# Fitting a helical minibinder to a TetR-family regulator

This site on a TetR-family transcriptional regulator from Bacillota posed a mixed chemical problem: covering a long stretch of aliphatic and aromatic side chains while accommodating the amides and carboxylates along its edges. The binder was a 69-residue, three-helix miniprotein. All structures and binding outcomes here were predicted computationally, not measured.

Target sequence: MDKSDNTKNQLIEAVIGLLQECNDVSEITSRKITERAKINLSTINYHFASKDELINIAVNKLIGDAADAYFQDMKNNMKSPKDKLRDFLVGISDIAVDYKKYIREMIPYILLKGEFTQTIEILPLVKECFQESKNDEECKIISYQLISFMQLVFYRADEFKSFSKIDIMNKQERDRLVDIQLDLFIK

Starting binder: MSRFAVDFAHAFQLTMLIYAAVYFGGVELSEEELVEAAKRLYGEDNPDLPILIEQRLERYRKAKERAAQ

The predicted pose of the binder on its target:
């Protein structure tokens, strides 16, 4: 009865495995997907509109499952607003580094032409940190500074390491940088 | 920049929106607002949009159930 759902899941998991192993998505062919899943080549188009649809579904599952694993210890979050913001920024940074080969390419677009999506995402947490001590305008500026700095450092990690001696590819150093950034704004 | 890299970045941004809302408490997010964010980021003419929205809603609902425990 759910044999079709099991086959869909096998194809999705095969793509997830390939995404973690490859250097470029162009390496992911229908033949590689079906060989890894041990499923007939024609099966992709039976279950999905295209290979691209399957890859998009797999990408969303991969990132979502990584976020679930990352945040599972935080589901009863009784932390201060600053600690919540820290954990969120650390989580964003960890996932971005894990998928650097795919995410780094987008950073110039996001910085120069994209919407302020991640800035908007943290804005309520920043407002919670300051409550009435900073106004809406100040909180928006702080949110933009936090996100834009992290995006620039991520994109220019090698140059930043040469300049600062901080290697954001090392988790402890990356987390310390987040703490430094937060301490500049929030006591 | 490839369409895949764009889609990967948008999946990342939308995933972080869900977890900002569910695990960090300062963000209120309705299902309607999540759908609108997906439309803005993926583009309304993206052929995969319906299935990606369904995935997002399922993950959002699951995350809310887990957080309520």

Each trial changed binder residues in the template, meaning the best design up to that point.

## Trial 1: Y42F/R59M

What Y42F/R59M did to predicted binding was leave it about as it was, so the template stayed. Binder F42 lost the hydrogen bond to target N60. M59 still touched target G64 but gave up a hydrogen bond to its backbone and salt bridges to target D65 and D68. These polar links appeared dispensable.

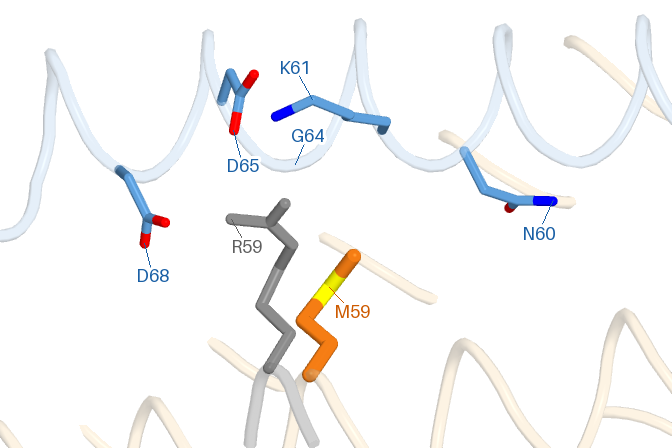
R59M is shown near target N60, K61, G64, D65 and D68, with the old side chain gray, the new one orange and target residues blue. Only one of the repeated predictions is pictured each time, with dashes for its possible hydrogen bonds; only those that persist from model to model count as bonds in the text.

## Trial 2: F4R/F8I

For F4R/F8I, the predicted outcome was a loss of affinity. Between them, the binder's two phenylalanines had covered target L19, V25, I55, V59, I63, Y99, Y102 and I103. The arginine reached only target I55 and N56, and the isoleucine only V59 and M106. Adding charge and removing bulk both plausibly hurt on so hydrophobic a surface.

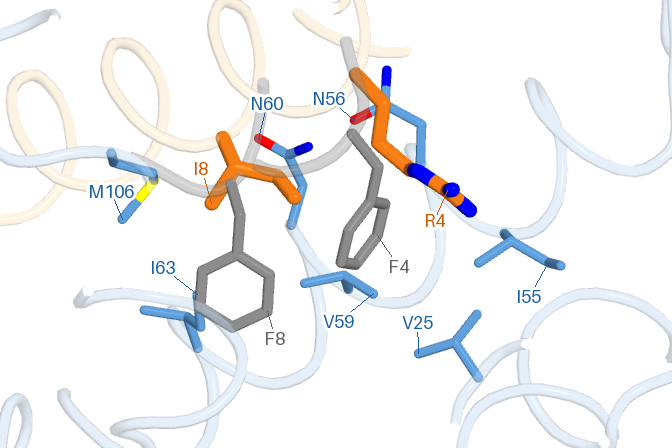
F4R and F8I are shown with target V25, I55, N56, V59, I63 and M106.

## Trial 3: Q55M/R66V

Q55M/R66V probably left the modelled binder holding about as tightly, and was not kept. Binder M55 lay against target I57 and N60, without glutamine's hydrogen bond to the I57 backbone. V66 lost the salt bridge to target D68. Again, polar contacts from the third helix seemed expendable.

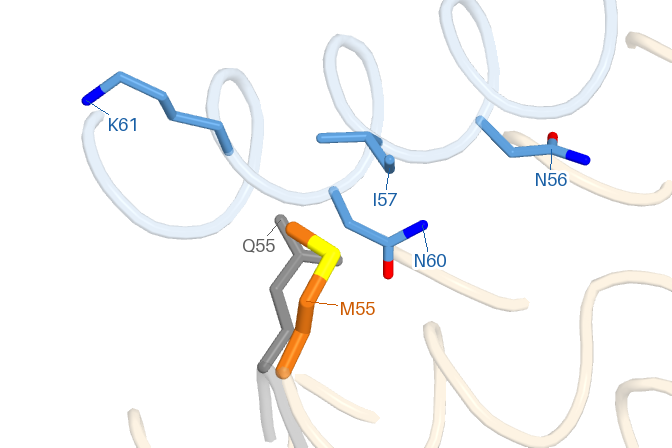
Q55M is shown beside target N56, I57, N60 and K61.

## Trial 4: R3K/Q13E

With R3K/Q13E, the binder was predicted to bind far more avidly, and this became the template. Binder K3 grazed target N56, where arginine had had no steady partner. E13 rested on target T117 just as glutamine had, and binder R59 lost its salt bridge to target D68. These contacts did not explain the gain, and neither change could be credited alone.

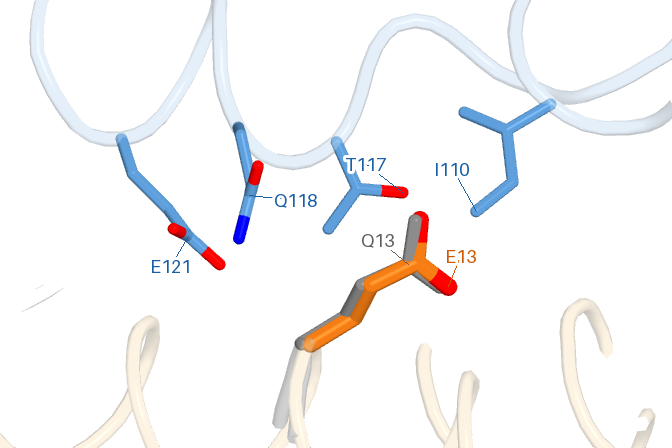
Q13E is shown with target I110, T117, Q118 and E121.

## Trial 5: D48K/R59N

Against the template, the computed outcome for D48K/R59N was a large loss. Binder K48 removed a like-charge pairing with target E53 but forfeited aspartate's hydrogen bond to target N56. N59 only brushed target N60 and G64, losing the salt bridge to target D65. Methionine had been tolerated at 59, so suspicion fell on the loop at 48, although asparagine's poorer packing could also have mattered.

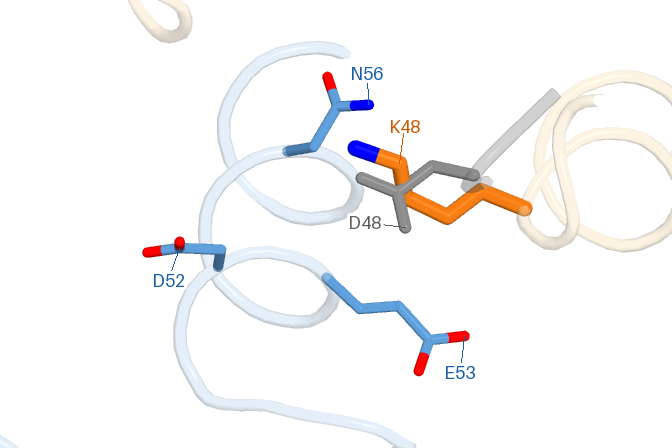
D48K is shown near target D52, E53 and N56.

## Trial 6: Y42N/L52N

What Y42N/L52N did to predicted binding was weaken it greatly. Binder N42 lost the hydrogen bond to target N60, and position 52 moved from target N56 to I57. Binder F4 also slipped off target L19, V59 and Y102. Y42F had shed the same hydrogen bond without evident cost, so lost hydrophobic bulk at either position was the likelier cause.

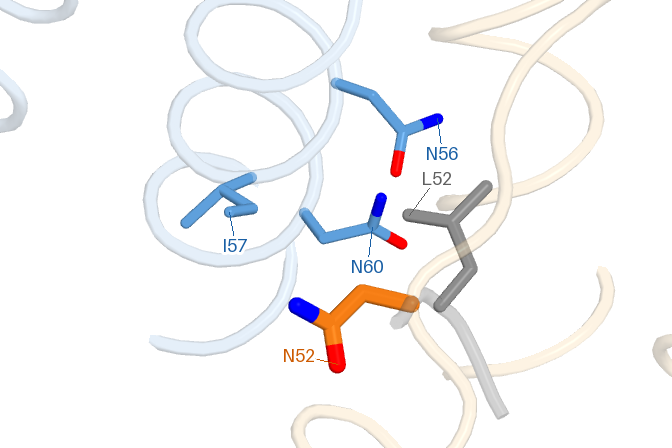
L52N is shown with target N56, I57 and N60.

## Trial 7: A5V/M16H

For A5V/M16H, the prediction was essentially unchanged affinity, and the template stood. Binder V5 kept alanine's contacts with target E105 and M106. M16 had nestled against target F71, I92 and I95, whereas histidine met target T117 and hydrogen-bonded to Q118 and E121 as the binder shifted. The new polar bonds may have offset the lost packing.

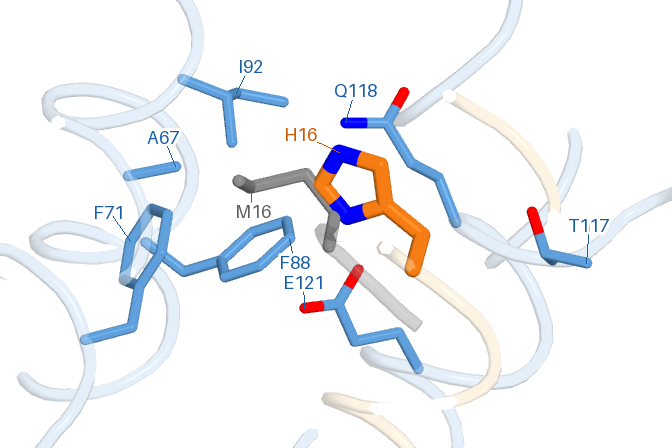
M16H is shown among target F71, F88, I92, T117, Q118 and E121.

## Trial 8: D48A/R56F

D48A/R56F was expected to leave the binder holding far less tightly. Binder A48 still touched target E53, and F56 still touched target N60, but the hydrogen bonds to target N56 and N60 were gone. Both replacements of binder D48 had accompanied large losses, suggesting a useful role for aspartate, though neither was tested alone.

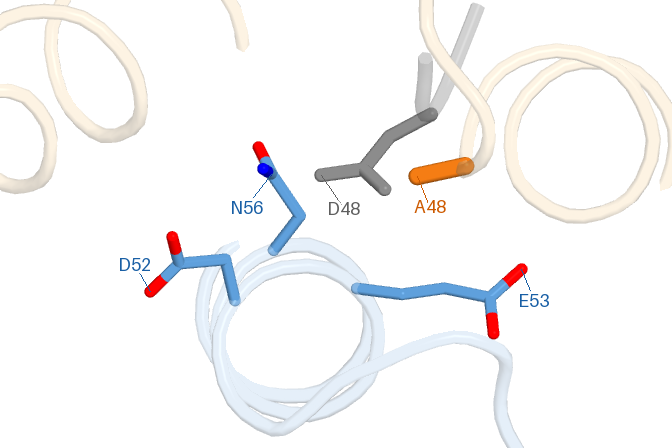
D48A is shown beside target D52, E53 and N56.

## Trial 9: R40H/R56N

With R40H/R56N, the modelled binder bound far less avidly. Binder H40 replaced a salt bridge to target E115 with a hydrogen bond. The asparagine at binder position 56 still hydrogen-bonded to target N60 but no longer packed against it. Alongside trial 8, this hinted that R56 offered a useful combination of reach and polarity, without clearing H40.

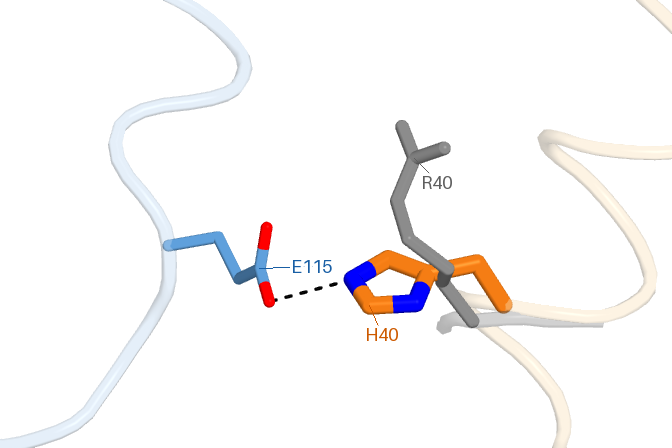
R40H is shown with target E115.

## Trial 10: F12Y/E13P

Relative to the template, the predicted outcome for F12Y/E13P was a large loss. Binder F12 had sat among target I63, I92, I95, A96 and I103; tyrosine kept I63 and I103, added M106 and lost the rest. P13 still touched target T117. A hydroxyl is costly to bury and proline disrupts helical hydrogen bonding, so either could have been responsible.

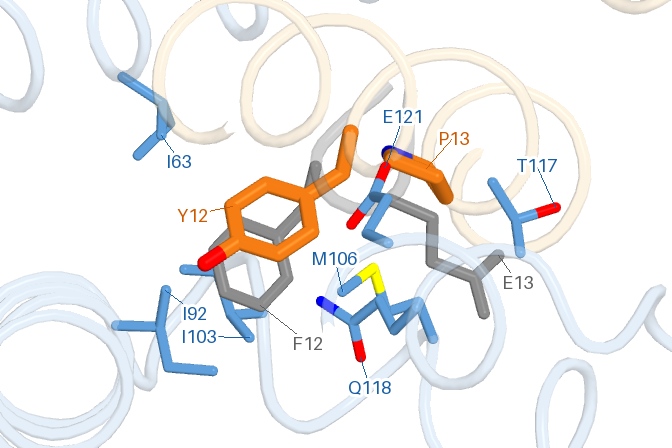
F12Y and E13P are shown with target I63, I92, I103, M106 and T117.

## Trial 11: F24H

What F24H did to computed binding was weaken it sharply. Binder F24 had contacted target F71, M74, K84, F88 and L125, and histidine retained only the last two. This single change tied the loss to position 24, where a smaller, more polar ring presumably filled the pocket poorly.

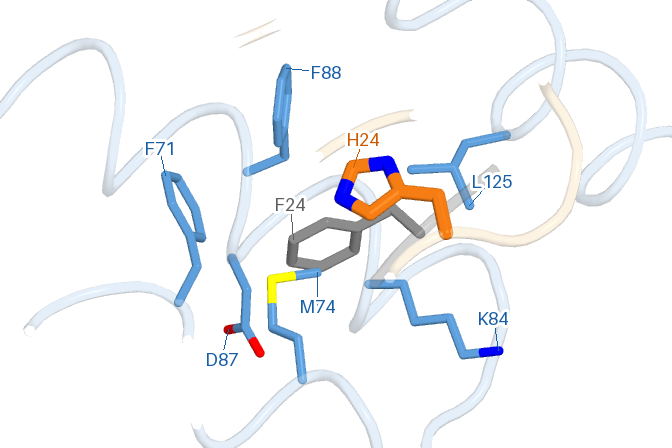
F24H is shown among target F71, M74, K84, D87, F88 and L125.

## Trial 12: A67D

For A67D, the predicted outcome was no real change in affinity, and the template was retained. Binder A67 had made a backbone hydrogen bond to target K75, while aspartate found no lasting partner. This end of the third helix seemed peripheral.

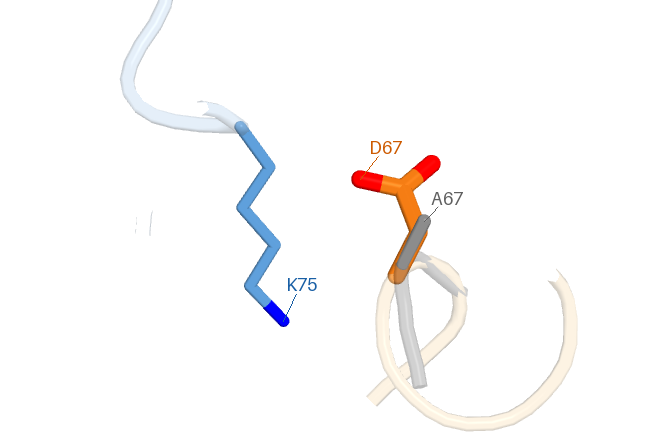
A67D is shown near target K75.

## Trial 13: A5R/F24W

A5R/F24W was predicted to leave the binder attached far less tightly. Binder position 5 left target E105 and M106 for a salt bridge with target D52. W24 kept target F71, M74 and F88 but lost K84 and L125. Arginine may have displaced the start of the helix, or the indole may have been too bulky.

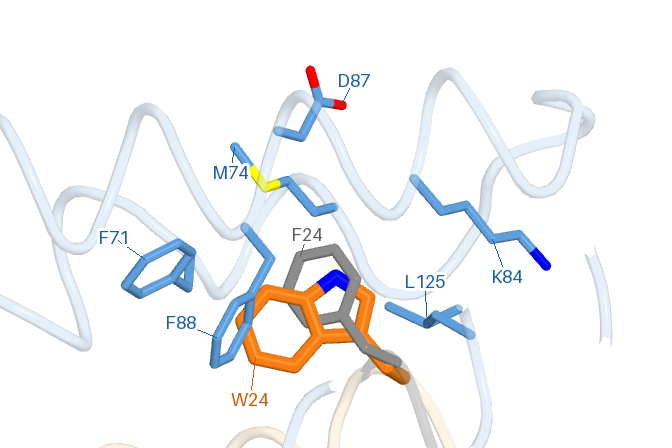
F24W is shown with target F71, M74, K84, D87, F88 and L125.

## Trial 14: A11Y/M16H

With A11Y/M16H, the binder was expected to bind less avidly. Binder A11 had only skimmed target V59, N60 and I63; tyrosine pressed on N60 and hydrogen-bonded to its backbone. H16 again left the hydrophobic patch for target T117, Q118 and E121 in a shifted pose. Since M16H had been tolerated alongside A5V, crowding by tyrosine was a reasonable but unproven explanation.

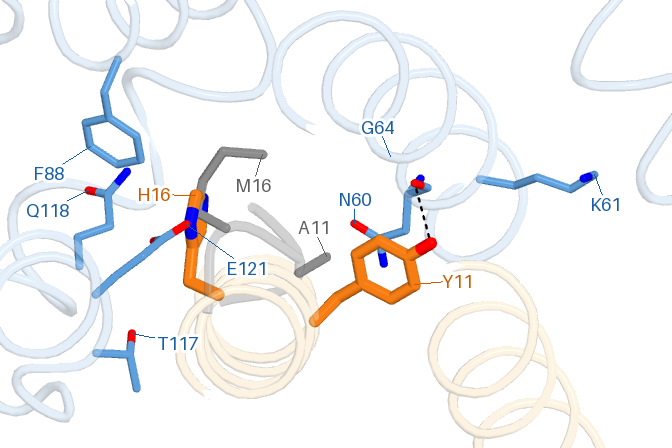
A11Y and M16H are shown near target N60, G64, F88, T117, Q118 and E121.

## Trial 15: L17G

Compared with the template, the computed outcome for L17G was a gain, and it was carried forward. Binder G17 kept the backbone hydrogen bond to target E121 while shedding leucine's packing against it, and binder E13 gained contact with target Q118. Glycine usually destabilizes a helix, but removing a greasy side chain beside a carboxylate may have let this one seat better.

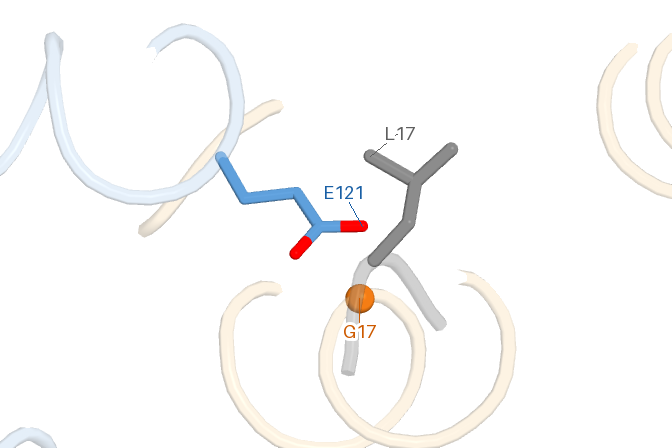
L17G is shown beside target E121.

## Trial 16: V27L/R40P

What V27L/R40P did to predicted binding was strengthen it, giving a new template. In the binder's loop, L27 added target I120 to valine's contacts with E121 and P124, although a backbone hydrogen bond to E121 disappeared. P40 gave up all steady contact with target E115, salt bridge included. Leucine's longer reach may have outweighed those losses, but the changes were not separated.

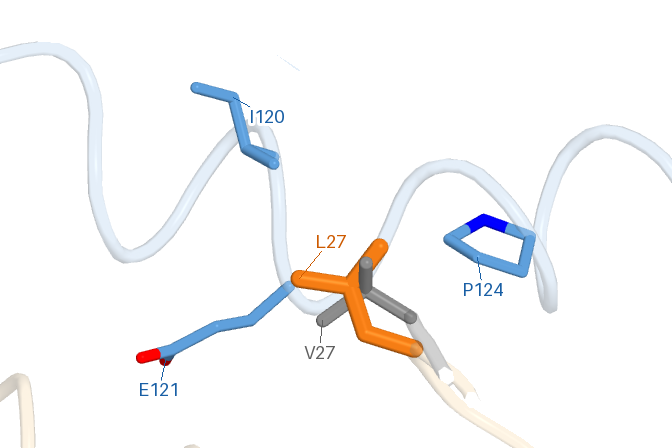
V27L is shown with target I120, E121 and P124.

## The best design and what the target favored

The best design carried R3K/Q13E/L17G/V27L/R40P. Its predicted binding was far better than the start's, and its interface was modelled with confidence.

Final binder: MSKFAVDFAHAFELTMGIYAAVYFGGLELSEEELVEAAKPLYGEDNPDLPILIEQRLERYRKAKERAAQ

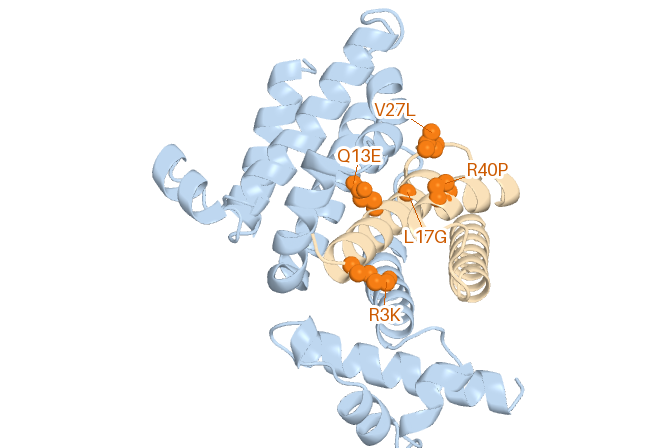
The final complex is shown with the target pale blue, the binder pale orange and side chains that differ from the start as orange spheres.

Above all, the predictions favored a row of phenylalanines on the binder's first helix. F4 and F8 covered the patch around target V59 and Y102, F12 sat against target I92 and I95, and F24 met target F71, F88 and L125. Variants that altered these rings all fared worse, although only F24 was tested alone. Nearby, the preferred design had small residues at binder positions 11 and 17, K3 together with E13, and L27 together with P40.

Along the polar edge, the predictions favored keeping binder D48 and R56, plus hydrophobic bulk at 42 and 52. That evidence came from paired changes, and in the final model D48 had switched its hydrogen bond to the backbone of target A49, while R56 made no steady contact. Salt bridges from binder positions 40, 59 and 66 appeared optional. The changes to avoid, on these predictions, were polarity or altered size at the phenylalanine positions and, less certainly, proline or bulky replacements for alanine within the first helix.